# A nanobody against a putative gamma-glutamylcyclotransferase

The site on this putative gamma-glutamylcyclotransferase from Draconibacterium mixes greasy and polar chemistry. A binder must cover hydrophobic side chains spread over helix and strand, while accommodating the charges and backbone groups around them. All structures and binding effects described here are computed, not measured.

Target: MINVFVYGSLLFPEIADGLCGQTVKSEVATLKGFARVAIKGADYPAIIPMKNSEVKGKVLLHLNEKAIGLLAFYEGNEYKIVPVEVETDSLIINAIAFVWKAGYEFLEDFDWNKAQFKSESLEFYRDEIIPATVKEYYNQ

Starting nanobody (VHH): EVKLVESGGGLVQPGGSLRLSCAASGSTSNLFLMGWYRQTPGKQRDLVADILVEGTPNYGDSVKGRFTISRDNTKNTVYLQMNSLKPEDTAVYYCYGYTRDLTPYWGQGTQVTVSS

Computed backbone of the complex, before any changes:
């Protein structure tokens, strides 16, 4: 069982639960030492190491190996798995995060817009992207 | 305590192939993630490939399509098939892994040299 810190599309239960095939328990969490940035031409964000910065997101709790595999498949080759410590109310939790590895030239210098994603992208992800991703994962 | 033991490095001509292995001992369960980083002198370690215990792989951009990572969970062992080797693949290859409590482990490294 592994905890996962999320900061983009997986903040939305419609996406996280749909991808994992179950209701995922989560808590509000902060990751220090990283910054979240928008990606050029994409509706999803990246995080990169950045001293004196932090990312507010969620920690998805106690995911099994299959759920982690689905998350890794969904995230793809643009990201790598990095062990991190995240802060909840008064606890530090060990988790993994999907950290950008594809190159900084693809990134904007401004933060990702969660509200814009919700209004413009969330329904398409819920209804099209996530079901297709799950089907592809199991069909190999 | 987990110990990672690499094998399979060596000298090969450009265009050749090598197969690396890394066995984990001292763990009662399979490692959550296993894979390789490589390092050339004067540079930081770069991700070559890793693979989750569930079987989903991830590759560095420079090796995708040429290298294949796999694992045998009955042996707690990860394999890296390296095809179409280039001089720029010359490096020390370090096996690494994480336990389920996210403790990192590193092997001592194995030299791969691609040279005519």
């Amino acid at each position: 069982m592994i905890n996962v810190f999320v900061y983009g599309s997986l903040l939305f239960p419609e996406i996280a639960d749909g991808l994992c095939g179950q209701t995922v328990k989560s808590e509000v969490a902060t990751l220090k030492g990283f910054a979240r940035v928008a990606i050029k031409g994409a509706d999803y964000p990246a995080i990169i190491p950045m001293k004196n910065s932090e990312v507010k997101g969620k920690v998805l709790l106690h995911l099994n190996e299959k759920a982690i595999g689905l998350l890794a498949f969904y995230e793809g080759n643009e990201y790598k798995i990095v062990p991190v410590e995240v802060e909840t109310d008064s606890l530090i939790i060990n988790a993994i995060a999907f950290v950008w590895k594809a190159g900084y030239e693809f990134l904007e210098d401004f933060d990702w817009n969660k509200a814009q994603f919700k209004s413009e992208s969330l329904e398409f992800y819920r209804d099209e992207i996530i079901p297709a991703t799950v089907k592809e994962y199991y069909n190999q | 305590e987990v110990k990672l033991v690499e094998s399979g490095g060596g000298l090969v001509q450009p265009g050749g192939s090598l197969r690396l292995s890394c066995a984990a001992s001292g763990s009662t369960s399979n490692l959550f993630l296993m894979g390789w980083y490589r390092q050339t002198p004067g540079k930081q370690r770069d991700l070559v490939a890793d693979i989750l215990v569930e079987g989903t792989p991830n590759y560095g951009d420079s090796v995708k399509g040429r290298f294949t990572i796999s694992r045998d969970n009955t042996k707690n062992t990860v394999y890296l098939q390296m095809n179409s080797l280039k001089p720029e693949d010359t490096a020390v290859y370090y096996c690494y892994g994480y336990t389920r409590d996210l403790t990192p482990y590193w092997g001592q490294g194995t030299q791969v040299t691609v040279s005519s």

Numbering runs sequentially along each chain, without an antibody scheme. The starting nanobody is the first lead, and each design is built on, and compared with, the current lead.

## L52A + Y59V

This variant is predicted to leave the binder far less able to bind, and it yields no reliable pose. In the lead, CDR2's Leu52 rests against target Ile68 and Ile81, a span alanine probably cannot cover. Binder Tyr59 hydrogen-bonds to target Asn77 and Lys101 through its backbone, so valine's effect is harder to judge.

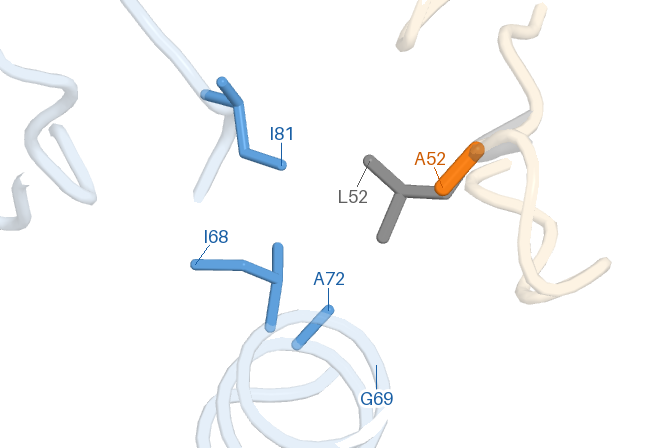
L52A laid onto the lead's pose near target Ile68 and Ile81, with the old side chain gray, the new one orange and target residues blue. Dashes in these pictures mark polar contacts in a single prediction; the discussion ignores those that don't recur across predictions.

## Y59E + L102I

Predicted binding worsens sharply with Y59E + L102I, and the complex becomes uncertain. CDR3's Leu102 lies on target strand residues Asn94, Ala95 and Ile96, where isoleucine's earlier branch may fit poorly. Glutamate also adds a charge at binder position 59, so either edit could be responsible.

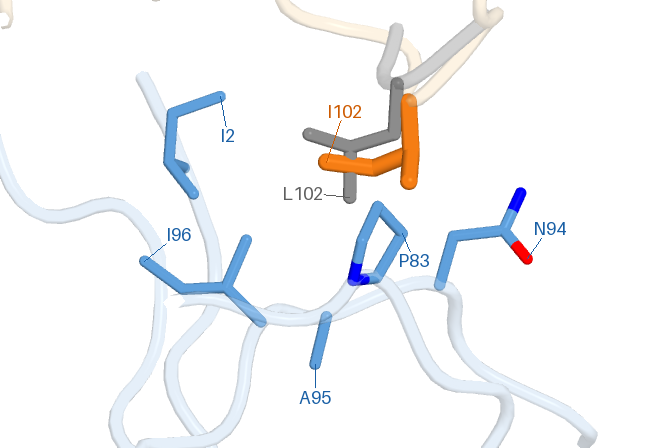
L102I overlaid on the lead's pose beside target Asn94, Ala95 and Ile96.

## F32I + N58K

Introduced together, these edits severely impair modelled binding, leaving no dependable pose. CDR1's Phe32 contacts target Ile2, Ile68 and Ile96, while binder Asn58 hydrogen-bonds to the backbone of target Tyr79. Isoleucine stays hydrophobic, but a long, charged lysine seems unlikely to reproduce asparagine's short polar link.

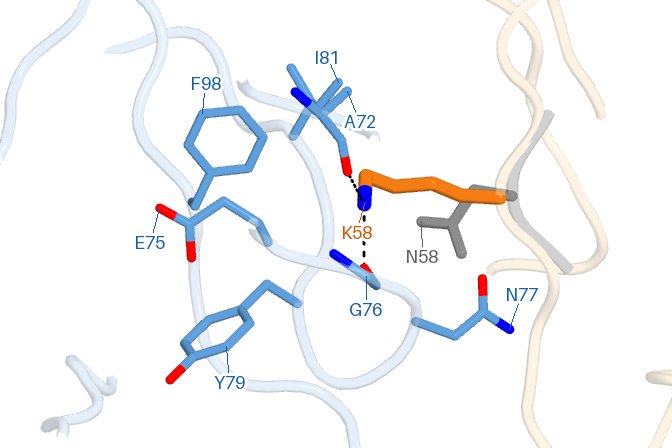
N58K with target Asn77, Tyr79 and Ile81.

## F32L + L52N

F32L + L52N is likely a major setback, with no convincing placement on the target. Leucine keeps binder position 32 nonpolar beside the target's isoleucines. Asparagine at 52 would press an amide against target Ile68 and Ile81, whose side chains offer no hydrogen bonds, making it the more plausible culprit.

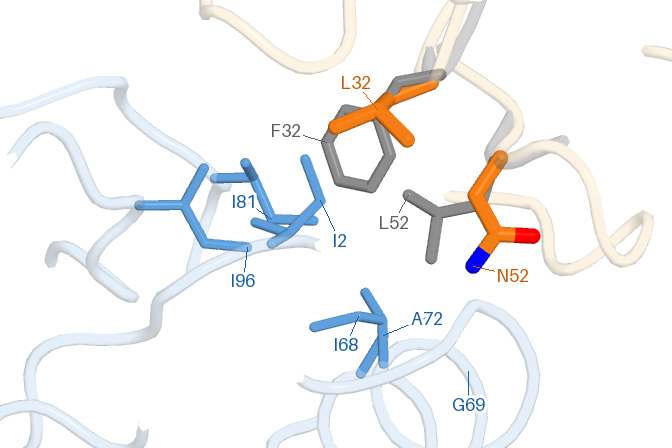
L52N and F32L superimposed on the lead's pose among target Ile2, Ile68, Ile81 and Ile96.

## L52V + R100D

This pair is expected to make the binder much less able to bind, and its position is unresolved. Valine shortens the side chain that reaches target Ile68 and Ile81. In CDR3, Arg100 forms a salt bridge with target Glu65, and aspartate could turn that attraction into repulsion.

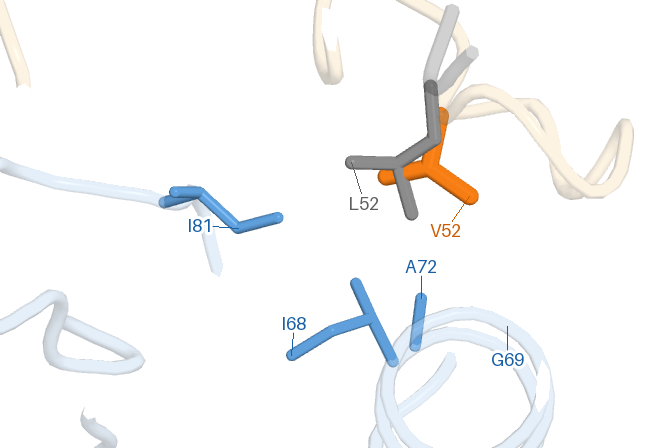
L52V beside target Ile68, Ala72 and Ile81.

## E54A + T56I

With these CDR2 edits, computed binding falls steeply and no trustworthy pose emerges. Binder Glu54 lies against target Glu65, Gly69 and Tyr137 and hydrogen-bonds to that tyrosine, which alanine's side chain cannot do. Isoleucine also adds bulk where binder Thr56 meets target Ala72.

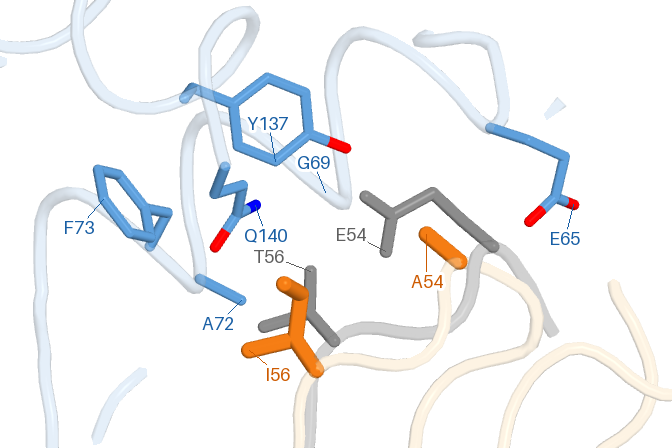
T56I and E54A near target Glu65, Gly69, Ala72 and Tyr137.

## L33A + E54L

When introduced into the lead, L33A + E54L greatly weakens predicted binding, and the model cannot settle on a complex. CDR1's Leu33 only grazes target Ile81, though it might also support its own loop. Leucine at 54 retains bulk but cannot hydrogen-bond to target Tyr137, hinting that this bond matters.

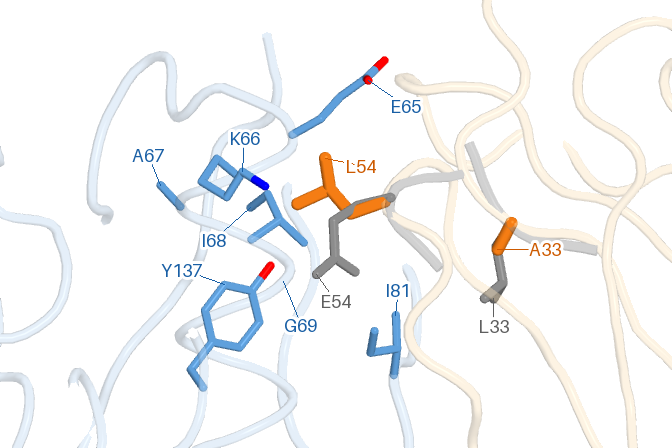
E54L and L33A placed on the lead's pose near target Glu65, Ile81 and Tyr137.

## Y98P + L102Y

These CDR3 edits are likely a large step backward, with no credible pose. Binder Tyr98 rests on target Pro83, and proline there removes a backbone NH and may distort the base of the loop. That could mask whatever tyrosine at 102 does against target Asn94, Ala95 and Ile96.

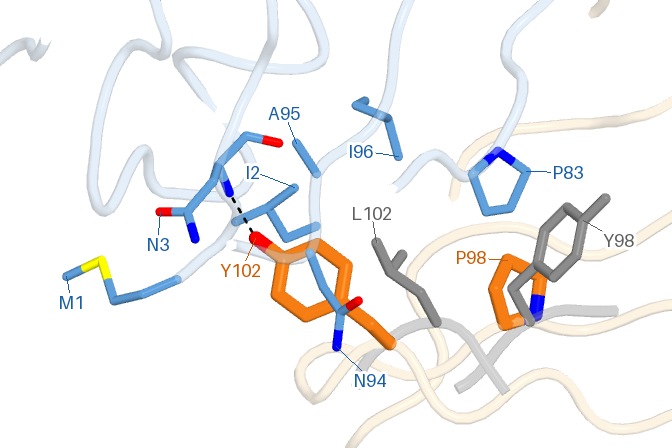
L102Y and Y98P with target Pro83, Asn94, Ala95 and Ile96.

## E54S + L102K

The E54S + L102K variant is thought to be far less able to bind, and its docking is uncertain. Serine is polar but probably too short to reach target Tyr137 as glutamate does. Lysine brings a charge to the largely nonpolar patch around target Ala95 and Ile96.

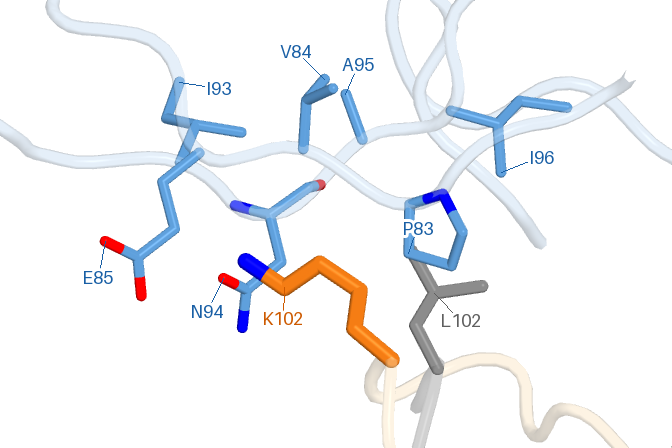
L102K set onto the lead's pose beside target Asn94, Ala95 and Ile96.

## F32R + L33Q

Predicted binding drops heavily with this CDR1 pair, leaving no pose to trust. Both edits make hydrophobic side chains polar. Arginine would face target Ile2, Ile68 and Ile96, and glutamine would sit near target Ile81, so the cost of shedding water may go unrepaid.

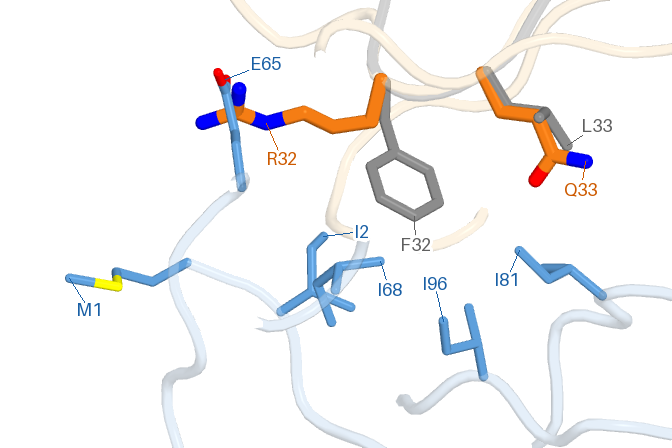
F32R and L33Q overlaid on the lead's pose near target Ile2, Ile68, Ile81 and Ile96.

## T56Y + N58Y

Adding these tyrosines strongly impairs computed binding, and no reliable complex forms. Binder Thr56 and Asn58 are compact residues that meet target Ala72 and the backbone of Tyr79. The rings may crowd this close approach and displace the asparagine's hydrogen bond.

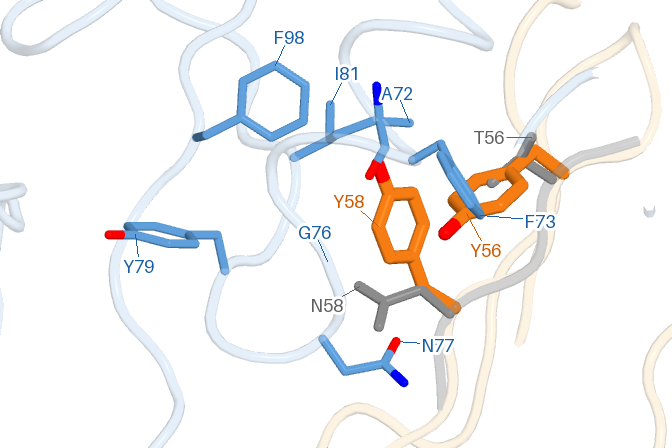
N58Y and T56Y with target Ala72, Phe73 and Tyr79.

## V53Q + L102V

V53Q + L102V is likely a serious setback, again without a dependable pose. Glutamine lengthens the binder side chain lying against target Glu65, while valine probably covers less of target Asn94, Ala95 and Ile96. Their separate effects are unknown, and the starting nanobody remains the lead.

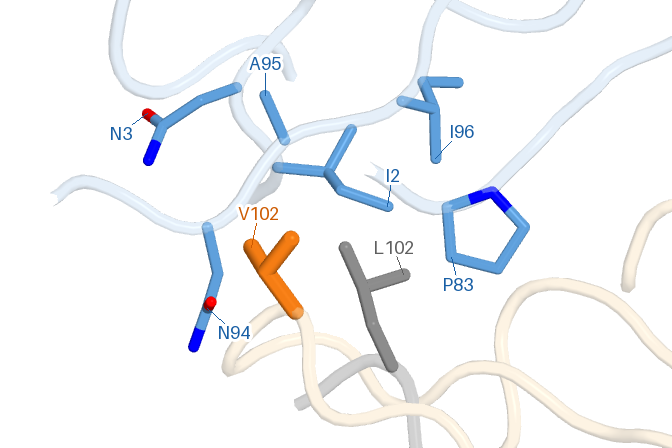
L102V beside target Asn94, Ala95 and Ile96.

## Y98L + R100S

This variant is predicted to leave the binder better able to bind, and it becomes the current lead. Leu98 keeps the contact with target Pro83, so a ring appears unnecessary there. Ser100 gives up the salt bridge to target Glu65 and only brushes target Met1 and Ile2, while binder Leu33 now sits firmly against target Ile81.

That closer packing may contribute, but the contacts do not fully explain the gain, and neither edit is tested alone. The salt bridge is evidently dispensable here, so its loss alone is an unlikely explanation for L52V + R100D.

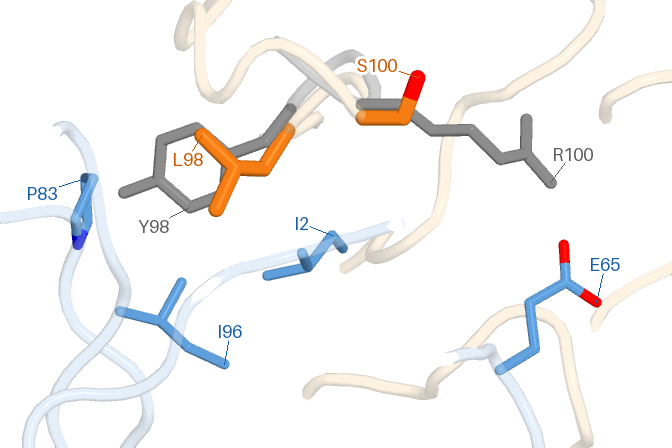
R100S and Y98L with target Ile2, Glu65, Pro83 and Ile96.

## F32L + L102Y

Modelled binding improves with F32L + L102Y, and both edits join Y98L + R100S in the lead. Tyr102 keeps the contacts that leucine makes in the preceding lead, with target Ile2, Asn94, Ala95 and Ile96, and adds a hydrogen bond to the backbone of target Asn3. Leu32 retains target Ile2 but loses Ile96. In CDR2, Glu54 gains contact with target Glu65, and Thr56 with target Ala72 and Phe73.

Tyrosine plausibly suits a nonpolar patch edged by free backbone groups, though the credit belongs to the pair. Both edits appear in earlier, poorer designs, which casts suspicion on their partners there, L52N and Y98P, although the background also differs.

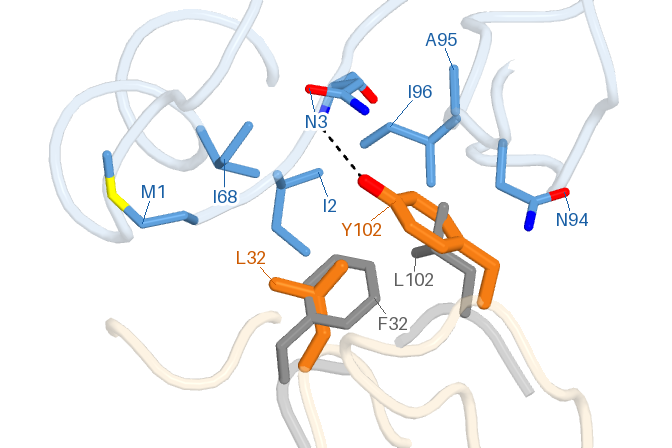
L102Y and F32L among target Ile2, Asn3, Asn94, Ala95 and Ile96.

## L33I + L52P

Introduced into the current lead, this pair badly impairs predicted binding, gives no reliable pose and is dropped. Binder Leu33 and Leu52 both contact target Ile81, and Leu52 also reaches target Ile68. Isoleucine reshapes one contact, while proline shortens the other and may strain CDR2.

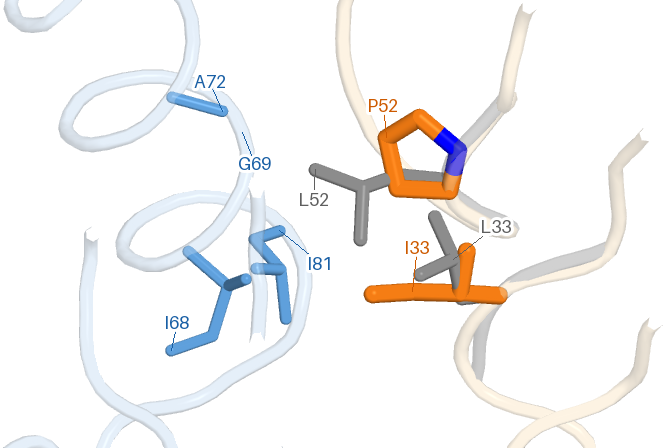
L52P and L33I laid onto the lead's pose near target Ile68 and Ile81.

## The final design

The best design carries F32L + Y98L + R100S + L102Y. It is predicted to bind far better than the starting nanobody, with a confidently modelled interface.

Final nanobody: EVKLVESGGGLVQPGGSLRLSCAASGSTSNLLLMGWYRQTPGKQRDLVADILVEGTPNYGDSVKGRFTISRDNTKNTVYLQMNSLKPEDTAVYYCYGLTSDYTPYWGQGTQVTVSS

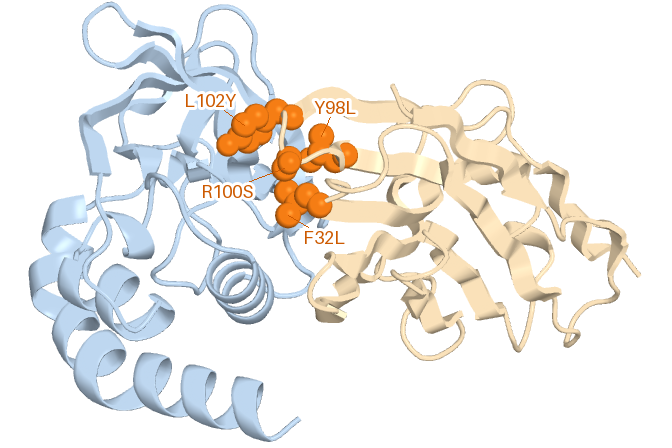
The final complex, with the target pale blue, the binder pale orange and side chains that differ from the start as orange spheres.

## What the target wants

The predictions favor hydrophobic cover for the target's isoleucines: binder Leu52 on Ile68 and Ile81, Leu33 on Ile81, and Leu32 on Ile2. In CDR3, they favor leucine at 98 against target Pro83, paired with a small, neutral serine at 100. Tyrosine at 102 supplies both a ring over the target strand and a hydrogen bond to Asn3's backbone.

They also favor keeping CDR2 intact. Binder Glu54 bonds to target Tyr137, Asn58 to the backbone of target Tyr79, and Tyr59's backbone to target Asn77 and Lys101. Compact Val53 and Thr56 lie along the target helix, while framework Leu47 and Lys64 touch target Lys101 and Asn77.

The predictions argue against replacing Leu52, removing the hydrogen-bonding groups at 54 or 58, adding bulk at 56, placing charge at 32 or 102, and putting proline at 52 or 98. Every edit is tested in a pair, so these cautions about single positions remain inferences.